Biochemist: How does a small helical protein grip a patch of strands and loops where greasy side chains lie among hydroxyls and acids, which are costly to pull out of water? The target is the copper chaperone PCu(A)C from Salinimonas, or possibly one domain of it.

Target: MLMWRQLSILLILCSSFACMAQQPSQIAISDSYLSATFPMANSAAGYFTLTNTSDEPVVVTGISVSSTIAKGASLHETVVDDEIVSMRPLHKLTLNAGQTVRFEAGGKHIMLTGLNKPLTVKMTVDVTFLLGNRPPVSQTFQVHPAEHDKAKSQHDHH

Starting minibinder: DLARARREALDEFDKEFPERQKERGLGEEAQELYEQLREFMKQAPVEMLPISIAEFFKYLEERQ

Predicted complex (target, then binder):
């Protein structure tokens, strides 16, 4: 009888430890998609919103995708300087606690290079966010029609 | 601005296509694919507008 009661107490304690093992998410990725490409395209752009949901700074050092999708994946920013449009790499992205950064056409974006196949609507691509010493985070991106303003509901409200 | 960058990309392509189509003897299917590409360039994010005319004509010829 005594041995059975000690076993029951031990099981309850084990359950409590299992609950303590879970950790909160460090980042949240939302509104994520890749733009569908024209059939001969060798590169593609993608977009998302990133929030640091932790109380510490988070640094994104890069992204990756499967080599079956593309040879390279990186973060870039489109810059308009007077009349010149150019793109530059973002080698890292630092988010302070609670900070949100939006990636959008004409601004910060994903660039996939060396595509193995064109991206077509309803395809999905897993994008892995590299967080330095933190565990990486993967997000599934859907391929959407290549439209720069339909996803924003900018319908007649000017 | 971005709207100007889009217009310039479209205009450059529109300037080059008729002459190159004629030089290569490309017919109605090539013109249909050209119209599809123009519609893509009108709608696509600015990051996807740099499109090689040479690569497009290579693609058209591979379909012949």
């Amino acid at each position: 009888m005594l041995m059975w009661r000690q076993l029951s107490i031990l099981l309850i304690l084990c359950s409590s430890f299992a609950c303590m093992a879970q950790q909160p998410s460090q980042i949240a990725i939302s509104d994520s998609y890749l733009s569908a490409t024209f059939p001969m395209a060798n590169s593609a752009a993608g977009y998302f919103t990133l929030t640091n949901t932790s109380d510490e700074p988070v640094v994104v050092t890069g992204i990756s995708v499967s080599s079956t999708i593309a040879k390279g994946a990186s973060l870039h920013e489109t810059v308009v300087d007077d009349e010149i449009v150019s793109m530059r790499p973002l080698h890292k992205l630092t988010l302070n606690a609670g900070q949100t950064v939006r990636f959008e056409a004409g601004g910060k974006h994903i660039m996939l290079t060396g595509l193995n196949k064109p991206l077509t609507v309803k395809m999905t691509v897993d994008v892995t966010f590299l967080l330095g010493n933190r565990p990486p985070v993967s997000q599934t991106f859907q391929v959407h029609p290549a439209e720069h303003d339909k996803a924003k509901s900018q319908h007649d409200h000017h | 601005d971005l709207a100007r960058a889009r217009r310039e990309a479209l205009d450059e392509f529109d300037k080059e296509f008729p002459e190159r189509q004629k030089e290569r003897g490309l017919g109605e299917e090539a013109q249909e694919l050209y119209e599809q590409l123009r519609e893509f360039m009108k709608q696509a994010p600015v990051e996807m507008l740099p499109i090689s005319i040479a690569e497009f004509f290579k693609y058209l010829e591979e379909r012949q």

Structural biologist: It has to cover the greasy parts while finding partners for the polar groups it buries. Every structure and change in binding discussed here is predicted, not measured.

Biochemist: Binder Met48, in helix 3, rests against target Ser35, Thr37 and Ala45. Is p.Met48Ile deleterious to binding?

Structural biologist: Yes, severely so in the prediction. Isoleucine contacts target Ala44 instead, and binder Arg4 loses its salt bridge to target Glu83. A shorter, branched side chain probably fits this surface less well than flexible methionine. The starting design remains our baseline, the best so far.

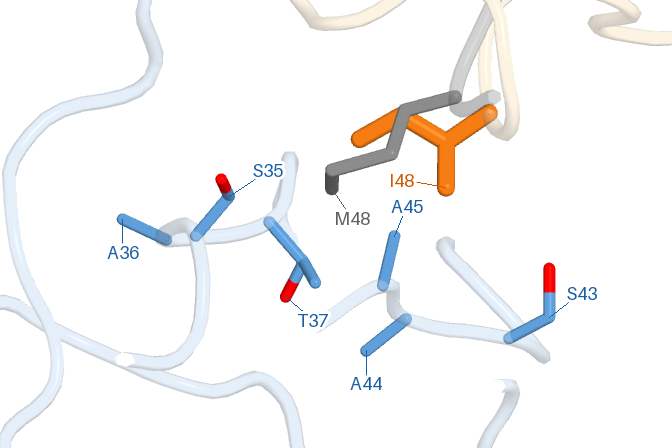
The site of p.Met48Ile, with the old side chain gray, the new one orange and target residues, including Ser35, Thr37, Ala44 and Ala45, blue. Only one of the repeated predictions is pictured each time, with dashes for its possible hydrogen bonds; only those that persist from model to model count as bonds in the text.

Biochemist: Binder Gln43 shares a backbone hydrogen bond with target His148, and binder Ala44 grazes target Ala146 and His148. Does p.Gln43Asn with p.Ala44Gly sacrifice binding strength?

Structural biologist: Yes, much of the predicted strength goes. Both new residues only brush His148, and the hydrogen bond disappears. Glycine may loosen the loop after helix 2, but the two effects cannot be separated.

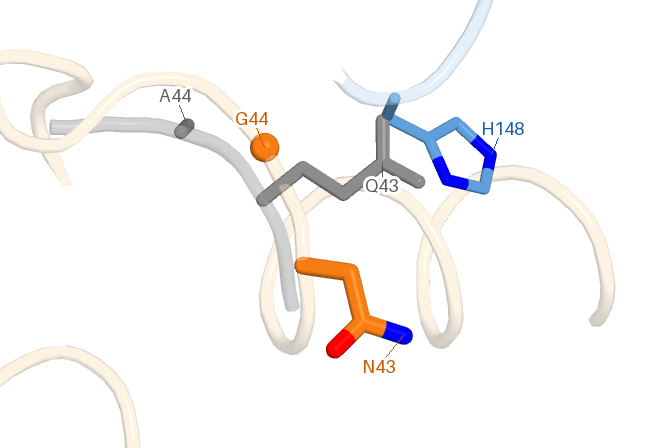
Substitutions p.Gln43Asn and p.Ala44Gly near target His148, with the old binder superimposed on the new pose.

Biochemist: In helix 3, binder Glu47 hydrogen-bonds to target Tyr47, Thr78 and the Gly106 backbone, while binder Phe56 touches target Phe38 and Met40. Would p.Glu47Leu with p.Phe56Gln compromise the hold?

Structural biologist: Yes, a large loss is expected, and no reliable pose emerges. Leucine cannot supply those hydrogen bonds, and glutamine is a poor match for a greasy patch, so either could be responsible.

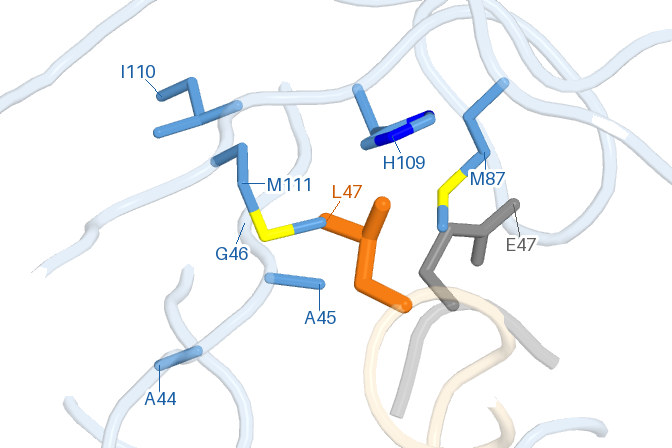
Substitution p.Glu47Leu, placed on the baseline pose near target Met87, His109 and Met111.

Biochemist: Binder Leu2, in helix 1, lies against target Val80 and Val85. What happens with p.Leu2Met?

Structural biologist: Predicted binding stays about level. Methionine touches target Thr78, Val85 and Gly106, apparently trading one modest contact surface for another. The baseline keeps leucine.

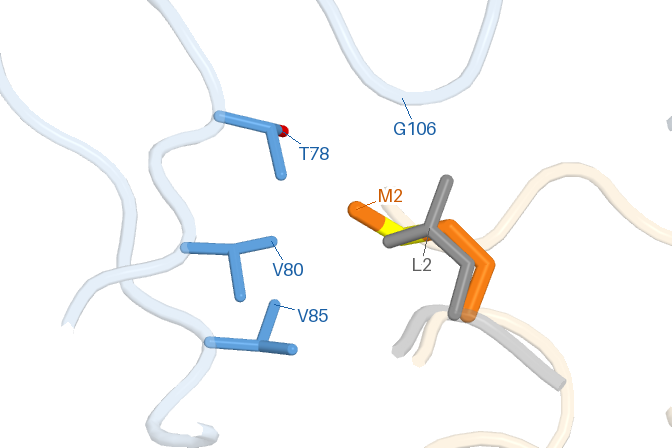
Substitution p.Leu2Met beside target Thr78, Val80, Val85 and Gly106.

Biochemist: In the binder's loop, Ala44 hardly reaches the target, but Pro45 sits against target Ser35, Tyr47 and Ala146. Is p.Ala44Ser with p.Pro45Leu deleterious?

Structural biologist: Yes, it is predicted to be highly deleterious. There is no trustworthy pose to inspect. Proline's ring may shape the approach to helix 3, although serine could share the blame.

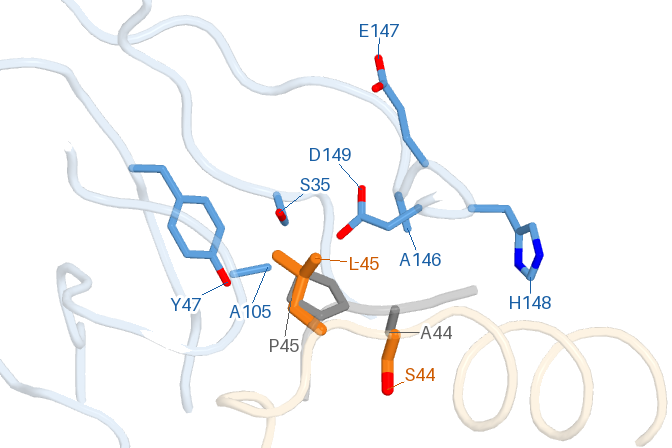
Substitutions p.Ala44Ser and p.Pro45Leu near target Ser35, Tyr47 and Ala146.

Biochemist: Besides its hydrogen bonds, binder Glu47 contacts target Met87, Ala105 and His109. Does p.Glu47His alone sacrifice strength?

Structural biologist: Yes, computed strength falls sharply, and the binder's placement becomes uncertain. This isolates the glutamate's importance. Histidine can form hydrogen bonds, but its ring probably cannot mimic a carboxylate accepting them from several directions.

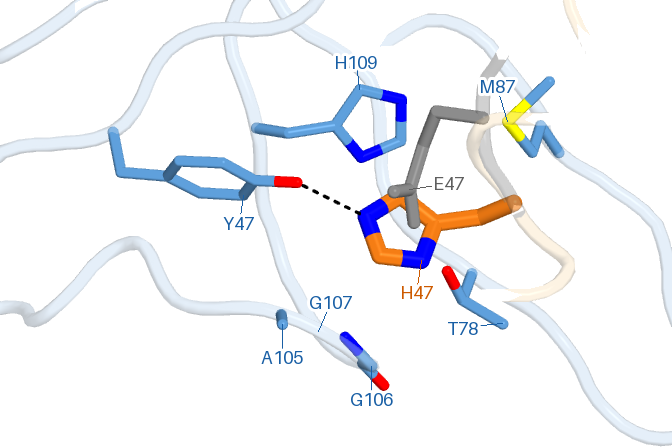
Substitution p.Glu47His among target Tyr47, Thr78, Gly106 and His109.

Biochemist: Would p.Leu2Lys compromise the hold, given that leucine's contact with target Val80 and Val85?

Structural biologist: Unlikely; the modelled hold is much the same. Lysine touches target Val80, hydrogen-bonds to the Gly106 backbone and forms a salt bridge with Asp149. These gains may only repay the cost of shedding water, and the baseline stands.

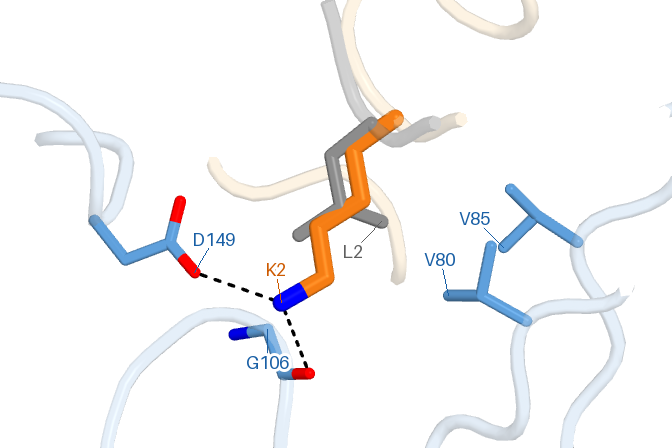
Substitution p.Leu2Lys with target Val80, Val85, Gly106 and Asp149.

Biochemist: Binder Arg6, in helix 1, leans on target His148, and binder Glu47 bonds to target Tyr47 and Thr78. What happens with p.Arg6Lys plus p.Glu47Lys?

Structural biologist: Predicted binding drops steeply, leaving no dependable pose. I suspect the charge reversal, which puts a hydrogen-bond donor where an acceptor sat, though this variant does not isolate it.

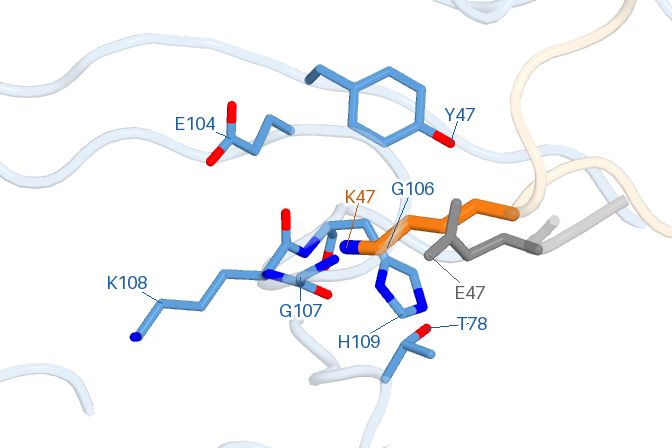
Substitution p.Glu47Lys, overlaid on the baseline pose near target Tyr47, Thr78 and His109.

Biochemist: Binder Ala44 only skims target Ala146 and His148. Is p.Ala44Trp deleterious?

Structural biologist: Yes, predicted binding weakens. Tryptophan reaches target Thr37 and Phe38, but the binder shifts, and its Phe40 and Pro45 both leave target Ala146. Accommodating the rigid ring seems to cost more than it earns.

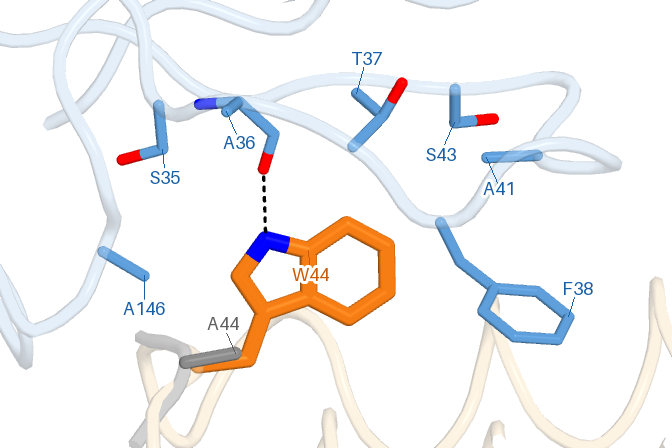
Substitution p.Ala44Trp near target Thr37, Phe38 and Ala146.

Biochemist: Binder Arg6 and Gln43 both engage target His148. Does p.Arg6Val with p.Gln43Ala sacrifice strength?

Structural biologist: No, computed strength is roughly preserved. In a shifted pose, valine has no lasting contact and alanine meets target Ala146. Neither original side chain appears essential, but the pair is not carried forward.

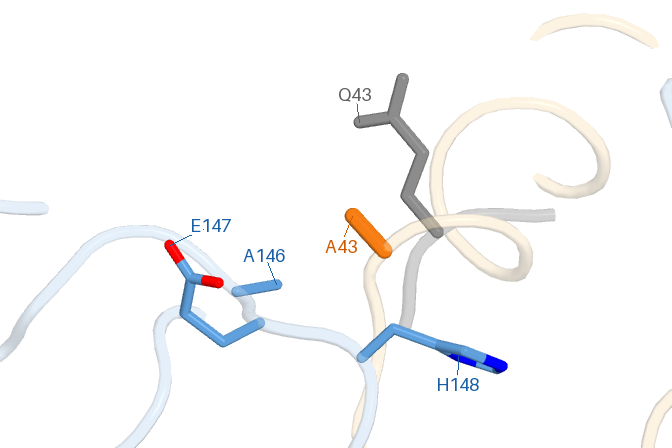
Substitution p.Gln43Ala beside target Ala146, Glu147 and His148.

Biochemist: With binder Gln43 at target His148, and binder Met48 on target Ser35, Thr37 and Ala45, would p.Gln43Glu plus p.Met48Glu compromise the hold?

Structural biologist: Yes, badly, according to the prediction. No convincing pose remains to explain it. Burying a charge in methionine's place could be costly, as could bringing an acid near target Glu147.

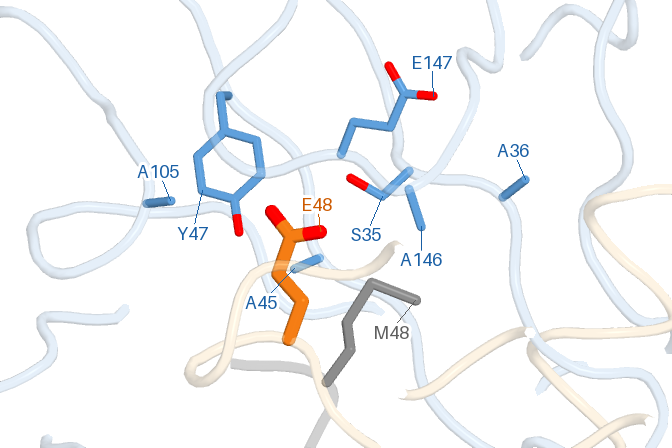
Substitution p.Met48Glu, set on the baseline pose near target Ser35, Ala45 and Tyr47.

Biochemist: Back to the two binder residues contacting target His148: what happens with p.Arg6Tyr and p.Gln43Leu?

Structural biologist: Modelled binding decreases greatly, with no credible pose. Since valine and alanine are tolerated at these positions, the bulkier replacements may fit poorly, but no contacts confirm that.

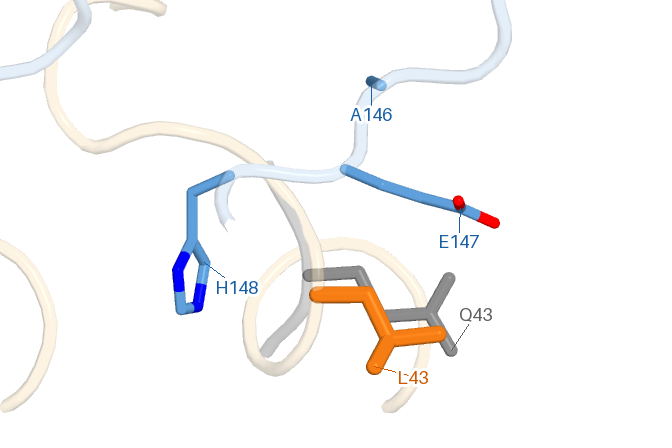
Substitution p.Gln43Leu, superimposed on the baseline pose by target Ala146, Glu147 and His148.

Biochemist: Binder Glu8, in helix 1, has no persistent target contact. Is p.Glu8Arg deleterious?

Structural biologist: No, it is predicted to be advantageous, and this variant becomes the baseline. Arginine hydrogen-bonds to the backbone of target Asp82 and lies along Glu83 and Ile84. A long, positive side chain probably suits that acidic loop better than another acid does. Elsewhere, binder Leu33 gains contact with target Met40, while binder Met48 leaves target Ser35 and Thr37.

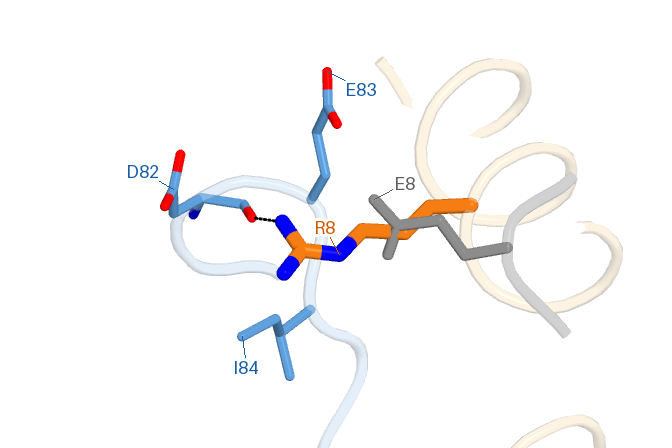
Substitution p.Glu8Arg beside target Asp82, Glu83 and Ile84.

Biochemist: Binder Tyr59, in helix 3, touches target Met40. Does p.Tyr59Thr sacrifice strength?

Structural biologist: No, predicted strength is about equal. Threonine still touches that methionine and binder Leu60 joins it, suggesting that the aromatic ring is dispensable. The baseline retains tyrosine.

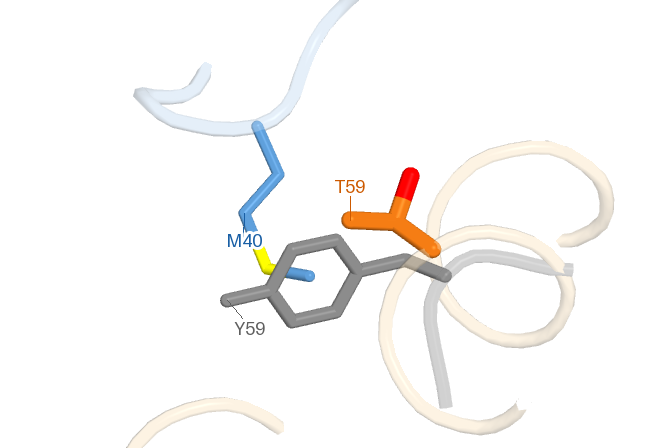
Substitution p.Tyr59Thr next to target Met40.

Biochemist: Binder Leu2 now contacts target Gly106, and binder Arg8 engages target Asp82 through Ile84. Would p.Leu2Pro with p.Arg8Glu compromise the hold?

Structural biologist: Yes, the expected hold is far weaker. Proline only grazes target Val80, and glutamate finds no steady partner. That fits the loss of arginine's benefit, though proline may also alter the start of helix 1.

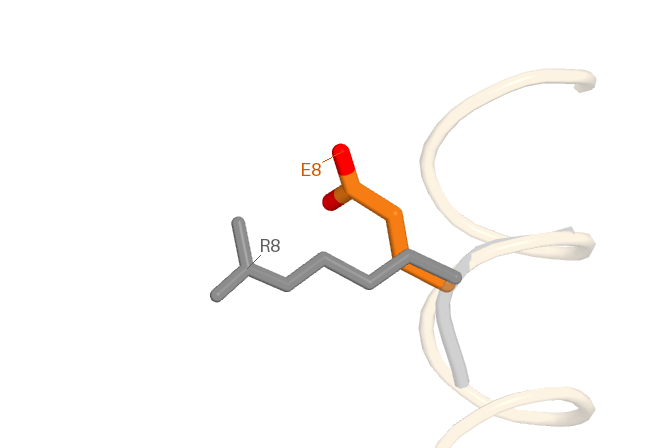
Substitution p.Arg8Glu, with the old binder overlaid on the new pose and no target residue near enough to draw.

Biochemist: Binder Phe40, in helix 2, covers target Ala36, Thr37, Phe38 and Ala146. Binder Met48 now meets target Ser43, Ala44, Ala45 and Met111. What happens with p.Phe40Met plus p.Met48Ile?

Structural biologist: Predicted binding decreases. Of those target partners, the new methionine keeps only Phe38, and isoleucine loses Ala45. Reduced coverage at either position could explain it, and isoleucine is already unfavorable alone in the starting design.

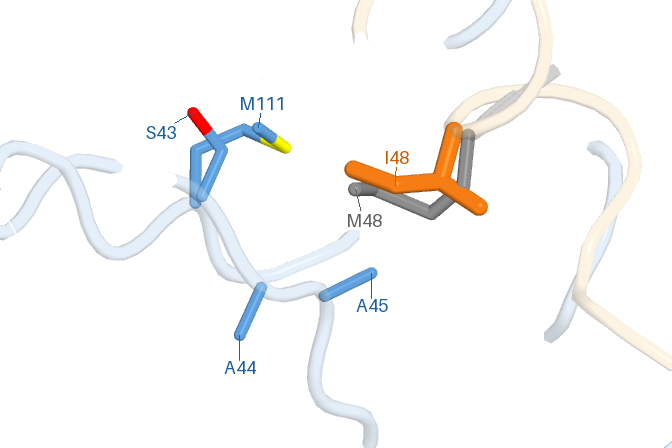
Substitution p.Met48Ile against target Ser43, Ala44, Ala45 and Met111.

Biochemist: Binder Ala44 skims target Ala146 and His148, and binder Val46, in helix 3, just reaches target Val85 and Gly106. Is p.Ala44Met with p.Val46Ile deleterious?

Structural biologist: No, the pair is advantageous in the prediction, and both enter the baseline. Isoleucine settles against Val85, while methionine only brushes Ala146. Isoleucine's extra carbon plausibly closes a hydrophobic gap, but neither substitution can be credited alone.

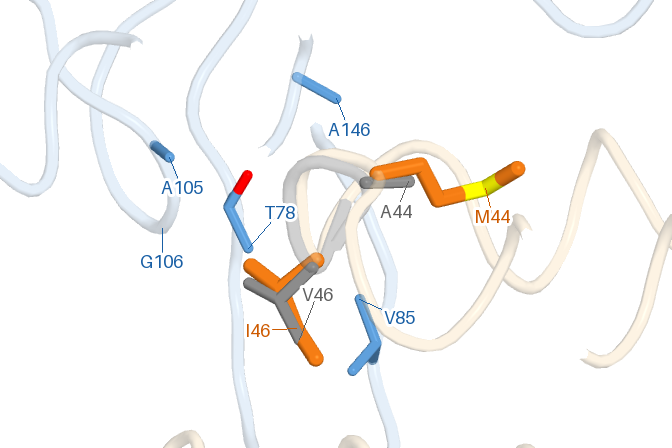
Substitutions p.Ala44Met and p.Val46Ile near target Val85, Gly106 and Ala146.

Biochemist: Which design is best overall?

Structural biologist: The one carrying p.Glu8Arg, p.Ala44Met and p.Val46Ile, which is predicted to bind far better than the start.

Final minibinder: DLARARRRALDEFDKEFPERQKERGLGEEAQELYEQLREFMKQMPIEMLPISIAEFFKYLEERQ

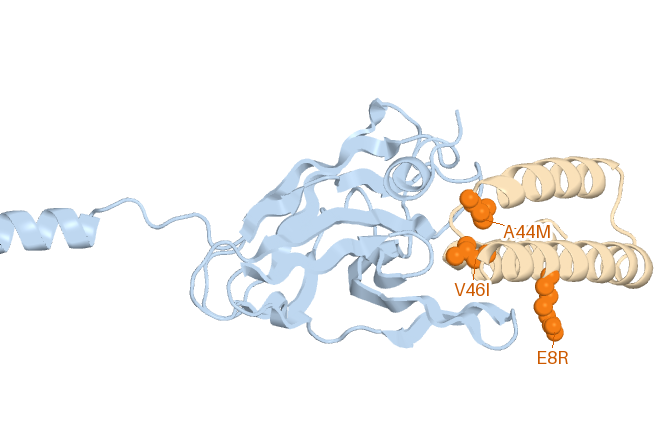
The whole final complex, with the target pale blue, the binder pale orange and side chains that differ from the start as orange spheres.

Biochemist: So what does this target want from a binder?

Structural biologist: The predictions favor glutamate at binder position 47, which in the final complex hydrogen-bonds to target Tyr47, Thr78, His109 and the Gly106 backbone. Around it they favor nonpolar side chains: binder Met48 across target Ser43 to Ala45 and Met111, binder Pro45 on target Ser35 and Tyr47, and binder Phe40 on target Thr37 and Phe38, though the last two are never changed alone. Arginine at position 8 suits the target's acidic loop, and binder Met44 and Ile46 help as a pair, with the isoleucine on target Val85.

Binder positions 2 and 59 allow some latitude, while tolerance at 6 and 43 depends on the replacements. The predictions argue against replacing Glu47, putting isoleucine at 48 or tryptophan at 44, and returning an acid to position 8. New contacts alone do not promise tighter predicted binding, especially when making them displaces existing ones.